Mutational analysis of a nanobody designed against a YugN-like protein

An arginine on a β-strand, flanked by a methionine and a phenylalanine, marks the site addressed here on a YugN-like family protein from Bacillaceae. All structures and binding outcomes described are computational predictions, not measurements.

Target sequence: MVFKDSGLAGTQKTFAELEKVMKKLGFTRWTWDYDHATYDMRFDDLDNKQTYYLRVRANCIQGRLESPRAVLKLEDPIMGRHILHHGMDYDAEIPQKFVQTAEQVIGTLKEQLEVA

Starting nanobody (VHH) sequence: QVQLVESGGGLVQAGGSLRLSCAASGRTSDIGTVGWFRQAPGKERESVAAILLIFNITHYADSVKGRFTISRDNSKNTVYLQMNSLKPEDTAVYYCAALTRVSISSWEEYEYWGQGTQVTVSS

Numbering is sequential along each chain and follows no antibody scheme. In the starting model, the nanobody's CDR3 runs along the target strand bearing Arg42 and Asp44, while its CDR2 rests against helical target residues including Leu25, Phe98 and Thr101. Each variant is made from and compared with the template, the best design up to that point. All mutations are in the nanobody.

R101T/E109P, in CDR3, greatly reduces predicted binding. Arg101 only grazes target Gly26 and Thr28, whereas Glu109 lies against target Arg42 in a salt bridge. Neither replacement keeps a steady contact, and backbone hydrogen bonds from nanobody Val102 to target Gly26 and from nanobody Ser106 to target Asp44 disappear. The loop may be distorted, but the paired mutations cannot be separated.

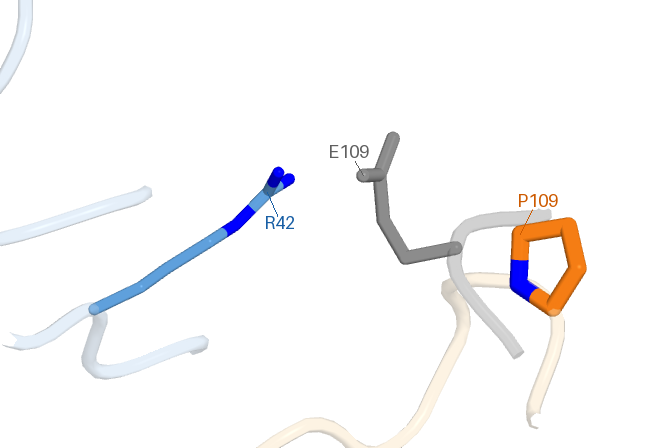
E109P beside target Arg42, with the old side chain in gray, the new one in orange and target residues in blue. Only one of the repeated predictions is pictured each time, with dashes for its possible hydrogen bonds; the discussion ignores those that don't recur across predictions.

With S105Y, predicted affinity is much lower. Ser105 of CDR3 brushes target Arg42 and Asp44. Tyrosine leans more firmly on Arg42, but nanobody Val102 loses its hold on target Gly26, and Ile104 leaves target Leu46. The bulky ring appears to displace the surrounding loop.

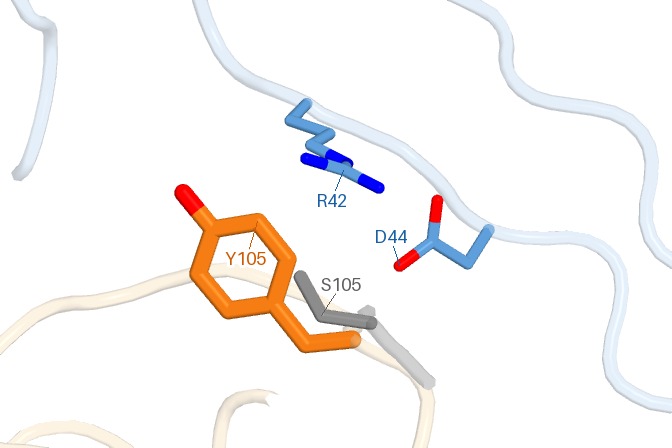
S105Y with target Arg42 and Asp44.

I104M is expected to reduce affinity. Ile104 of CDR3 hydrogen-bonds through its backbone to that of target Arg42 and Asp44, with its side chain against target Leu46 and Phe98. Methionine preserves this pairing but trades Leu46 for Phe43, and the bond between nanobody Val102 and target Gly26 is lost. A flexible, unbranched chain may seat the loop less well.

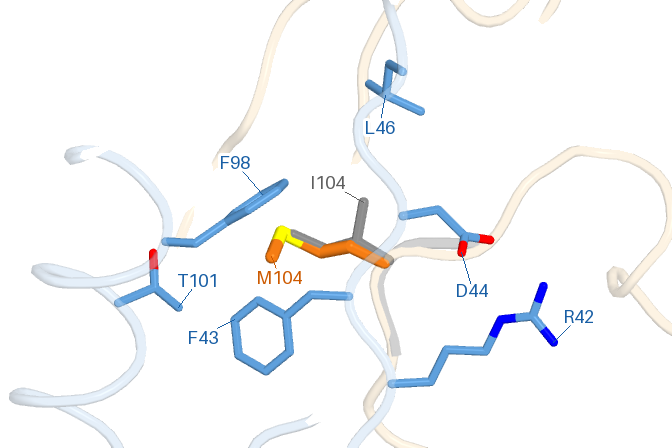
I104M among target Arg42, Phe43, Asp44, Leu46 and Phe98.

Predicted binding is reduced by R101K. Lysine retains the charge and the glancing contact with target Gly26 and Thr28, yet backbone hydrogen bonds from nanobody Asp62 to target Asp47 and from Val102 to target Gly26 are lost. The local contacts do not explain this, though arginine may help shape CDR3.

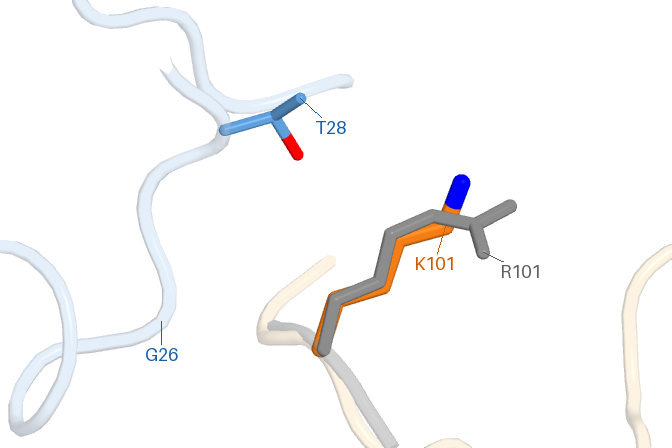
R101K near target Gly26 and Thr28.

I104E sharply decreases predicted affinity. In place of isoleucine's backbone pairing and hydrophobic contacts, the model offers no reliable binding arrangement. Burying a carboxylate beside target Leu46 and Phe98, close to acidic Asp44, is probably costly.

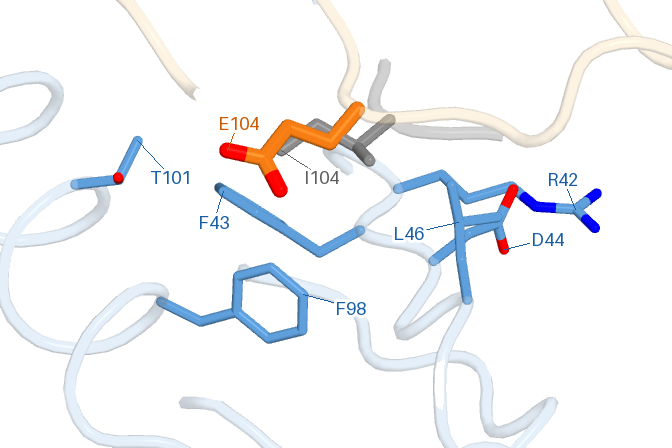
I104E with target Arg42, Phe43, Asp44, Leu46 and Phe98.

For I54E, in CDR2, predicted affinity is lower. Isoleucine rests on target Leu25, while glutamate only skims Lys24 and Leu25 and forms no salt bridge. Nanobody Asp62 also parts from target Asp47, and Ile104 from target Leu46. This position seems to need a nonpolar partner for the leucine.

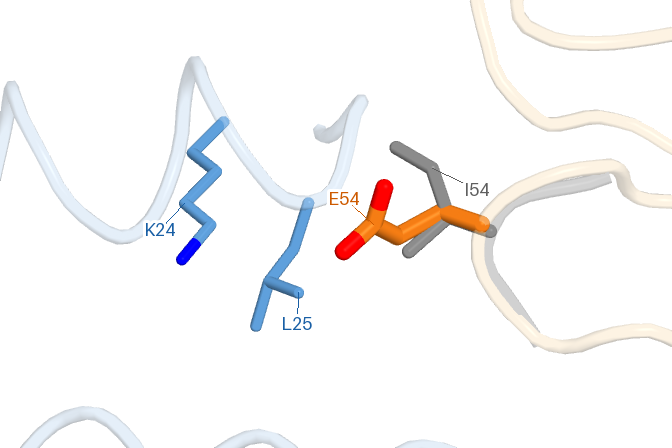
I54E beside target Lys24 and Leu25.

V102G, in CDR3, greatly improves predicted binding. Valine contacts target Gly26 and Met41, and glycine gives up that packing while keeping the backbone hydrogen bond to Gly26. Nanobody Ser103 now lies against target Arg42 instead of bonding to its backbone, and Ser106 gains a hydrogen bond to target Asp44. Glycine may relieve crowding or permit a more favorable backbone conformation. This variant becomes the template.

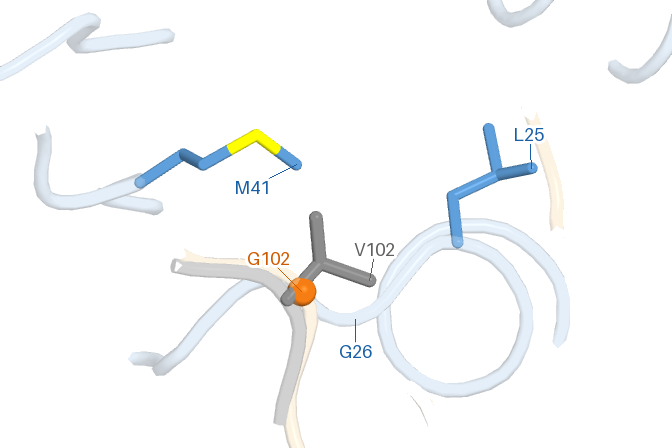
V102G with target Leu25, Gly26 and Met41.

Predicted affinity decreases with S103D. Aspartate retains serine's contact with target Arg42 and adds Met41, but no salt bridge forms, and nanobody Ile104 loses target Leu46. The charge may pay a desolvation cost with little in return.

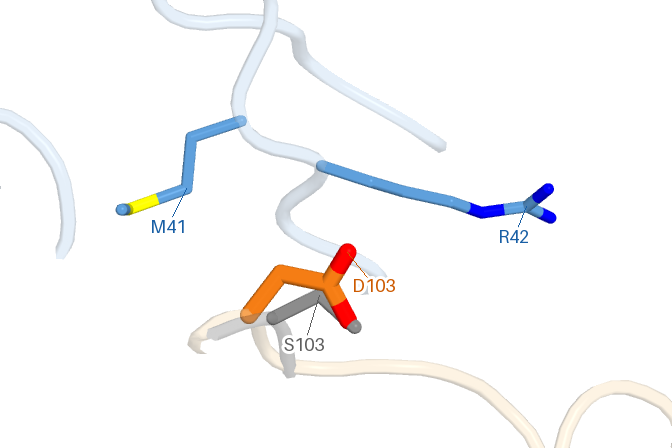
S103D against target Met41 and Arg42.

S106L is expected to enhance affinity. Leucine sacrifices the serine side chain's hydrogen bond to target Asp44 but keeps the backbone one, and it nestles against target Asp44, Leu46 and Lys49. Covering Leu46 and the aliphatic stem of Lys49 apparently outweighs the lost polar contact. The mutation joins V102G in the template.

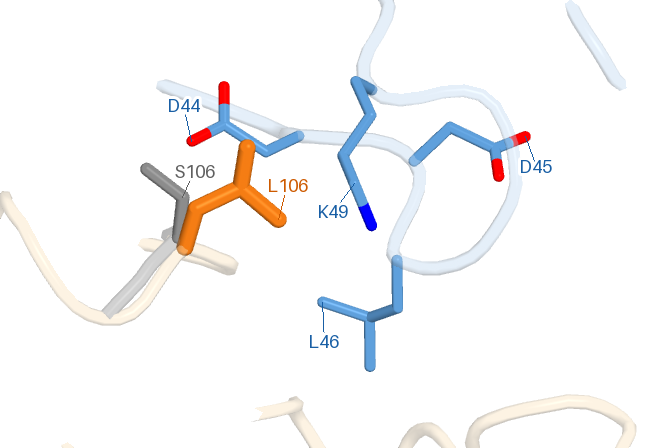
S106L with target Asp44, Asp45, Leu46 and Lys49.

S105A leaves predicted binding essentially unchanged. Serine lightly touches target Arg42, Asp44 and Leu46, and alanine still grazes the latter pair. Nanobody Ser103 returns from packing on Arg42 to bonding with its backbone. Alongside the tyrosine result, this suggests that small size matters more here than the hydroxyl. The template keeps serine.

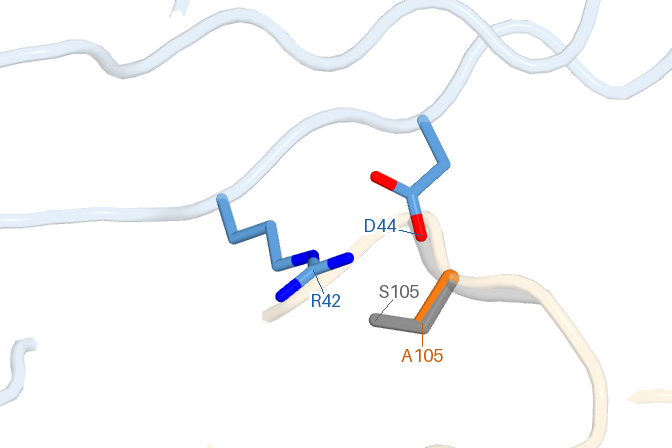
S105A near target Arg42 and Asp44.

Predicted affinity is about the same with E109Q, which is not adopted. Glutamine lies against target Arg42 as glutamate does, but without the salt bridge. The ion pair therefore seems to contribute little, as is common near solvent.

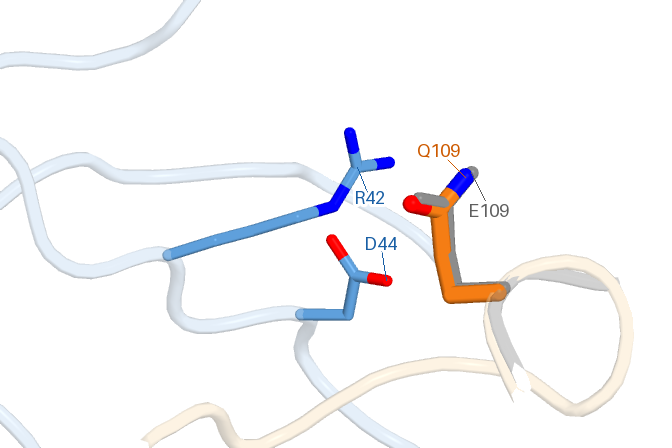
E109Q with target Arg42 and Asp44.

L52F/S103I is expected to reduce affinity substantially. In CDR2, phenylalanine turns leucine's faint contact with target Phe43 and Thr101 into close packing, while isoleucine, like Ser103, rests on target Arg42. Nanobody Glu44 gains a salt bridge to target Lys49, and Ser105 a hydrogen bond to target Asp44. However, Ile54 leaves target Leu25, and Gly102 loses its bond to target Gly26. Added bulk at either position may tilt the nanobody.

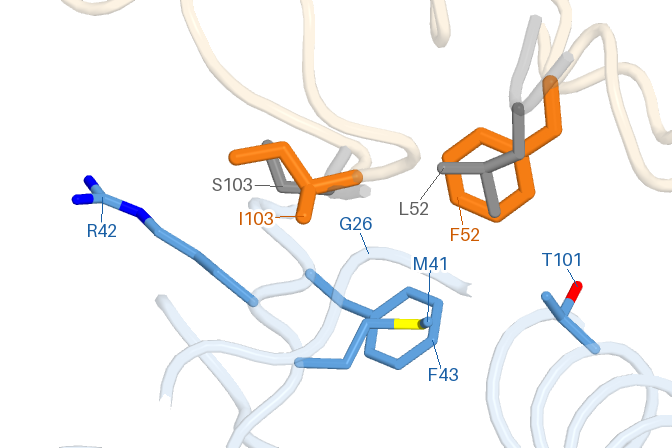
L52F/S103I with target Gly26, Met41, Arg42, Phe43 and Thr101.

With H59F, in CDR2, predicted binding is effectively unchanged. Histidine contacts target Lys97 and Phe98, and phenylalanine extends this to Phe43 and Thr101. Either ring appears to suit the surface, with no evident benefit from the wider contact, and histidine stays.

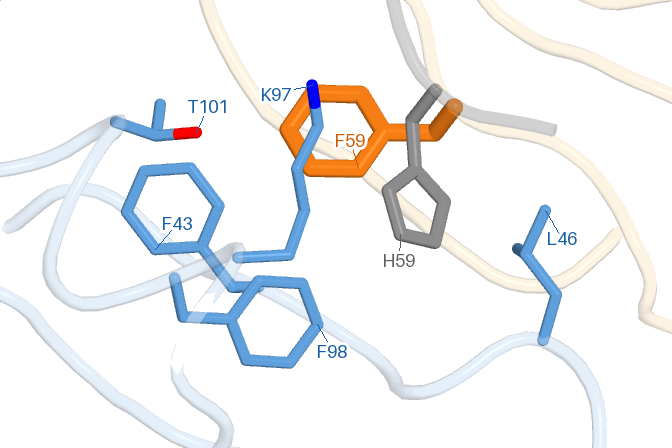
H59F among target Phe43, Leu46, Lys97, Phe98 and Thr101.

Predicted affinity falls steeply for R101K/I104H. The complex cannot be modelled with confidence, whereas the template has Arg101 near target Gly26 and Thr28, and Ile104 paired with the strand and resting on target Phe43 and Leu46. A polar ring plausibly fits this hydrophobic patch poorly, but R101K is unfavorable alone in an earlier template and may share responsibility.

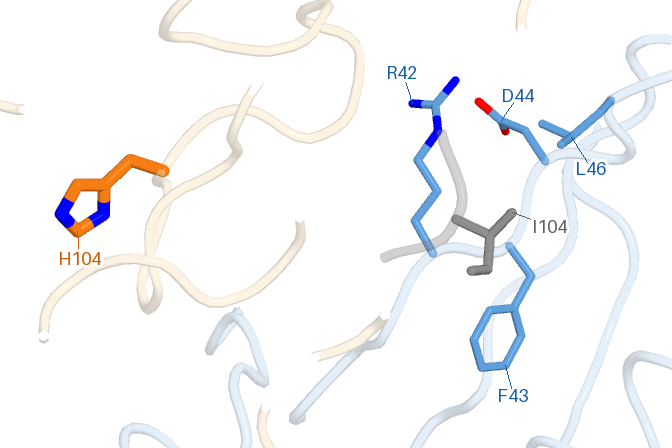
I104H, with the variant laid onto the earlier design's pose, beside target Arg42, Phe43, Asp44 and Leu46.

G32K/I54V increases predicted affinity. Gly32 of CDR1 has no persistent contact, while lysine hydrogen-bonds to the backbone of target Lys24. Valine maintains isoleucine's contact with target Leu25, and nanobody Ser103 shifts from packing on target Arg42 to bonding with its backbone. The new lysine bond is a plausible source of the gain, although neither mutation is tested alone. Both enter the template.

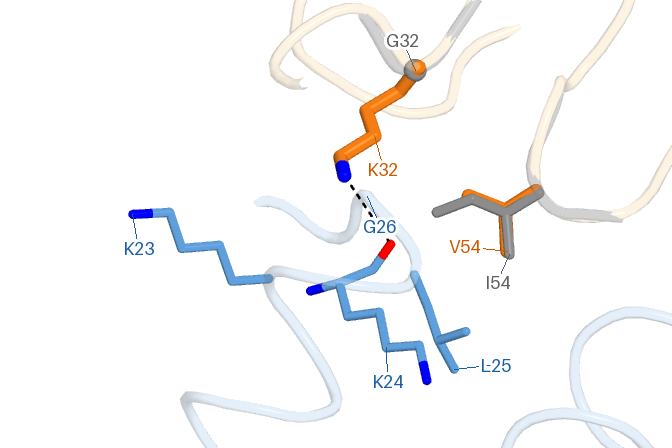
G32K/I54V with target Lys23, Lys24, Leu25 and Gly26.

H59Y/G102M lowers predicted affinity. Tyrosine keeps the contacts histidine makes in this template with target Lys97, Phe98 and Thr101, adding packing on Thr101 and a hydrogen bond to the Lys97 backbone. Methionine preserves glycine's backbone bond and reaches target Gly26, Phe27, Met41 and Val105. Nanobody Lys32 gains contact with Gly26, but Phe55 loses Met41. Methionine may crowd Phe55, consistent with glycine outperforming valine, though an effect of the tyrosine cannot be excluded.

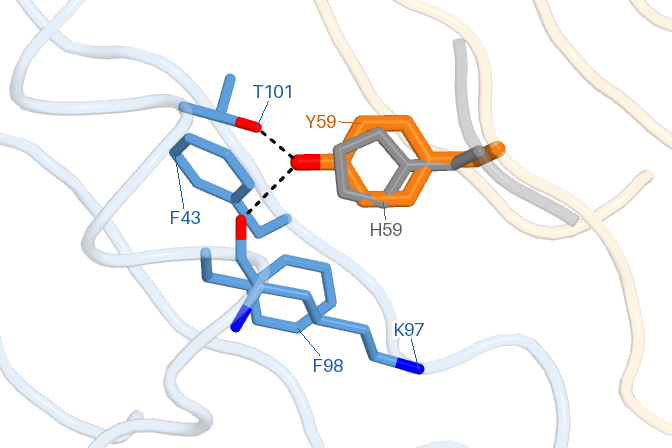
H59Y with target Phe43, Lys97, Phe98 and Thr101.

Predicted binding is strongly reduced by I57Y/S103T. Ile57 of CDR2 spans target Thr101 and Gln104, whereas tyrosine contacts and hydrogen-bonds to Thr101 but loses Gln104. Threonine keeps serine's bond to the target Arg42 backbone and also presses against that residue. These modest changes do not readily explain so large a loss, and either mutation could be responsible.

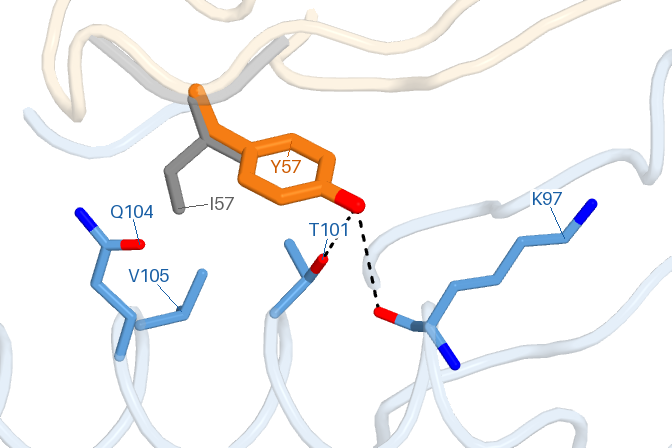
I57Y with target Lys97, Thr101, Gln104 and Val105.

I104S gives much lower predicted affinity, and no dependable complex emerges. Serine could in principle pair with the backbone of target Arg42 and Asp44, but it is too small and polar to replace isoleucine against target Phe43 and Leu46. The pairing thus seems to depend on a hydrophobic anchor.

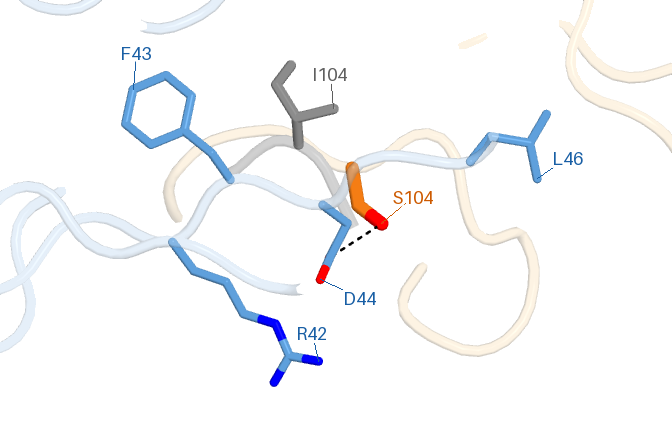
I104S with target Arg42, Phe43, Asp44 and Leu46.

L106M has no appreciable effect on predicted affinity. Methionine reproduces leucine's backbone bond to target Asp44 and its contacts with Asp44, Leu46 and Lys49. This position appears to accept either hydrophobic shape, and leucine is retained.

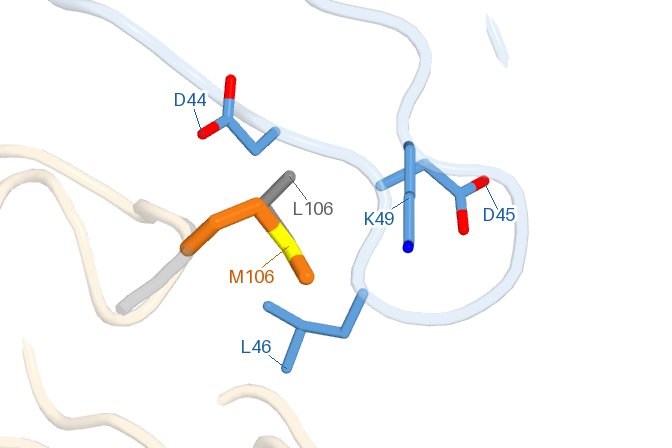
L106M with target Asp44, Asp45, Leu46 and Lys49.

The best design overall carries G32K/I54V/V102G/S106L. Its interface is modelled with confidence, and its predicted affinity is much higher than that of the starting nanobody.

Final sequence: QVQLVESGGGLVQAGGSLRLSCAASGRTSDIKTVGWFRQAPGKERESVAAILLVFNITHYADSVKGRFTISRDNSKNTVYLQMNSLKPEDTAVYYCAALTRGSISLWEEYEYWGQGTQVTVSS

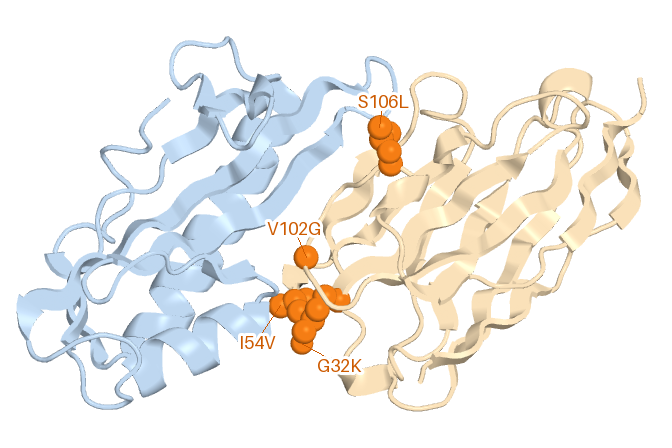
The final complex, with the target in pale blue, the nanobody in pale orange and side chains that differ from the start as orange spheres.

The predictions favor a binder whose CDR3 backbone pairs with target Gly26, Arg42 and Asp44. Along that loop they favor glycine at 102, serine at 103, a small residue at 105, and leucine or methionine at 106 to cover target Leu46 and Lys49. Isoleucine at 104, against target Phe43 and Leu46, outperforms every substitute tried. Arginine is preferred to lysine at 101, while the charge at 109 appears dispensable.

In CDR2, the favored designs offer a branched aliphatic residue at 54 for target Leu25, and histidine or phenylalanine at 59 for target Lys97 and Phe98. They retain Phe55, never varied, against target Leu25, Met41, Val105 and Thr108, and Ile57 against target Thr101 and Gln104. Lysine at 32 in CDR1 is favored in combination with Val54.

The predictions disfavor polar or charged residues at nanobody position 104, acidic residues at 54 and 103, and a bulky ring at 105. Larger side chains at 52, 57, 102 and 103 also warrant caution, although much of that evidence comes from paired mutations. On this target, added contacts are not expected to help when they disturb the backbone pairing of CDR3.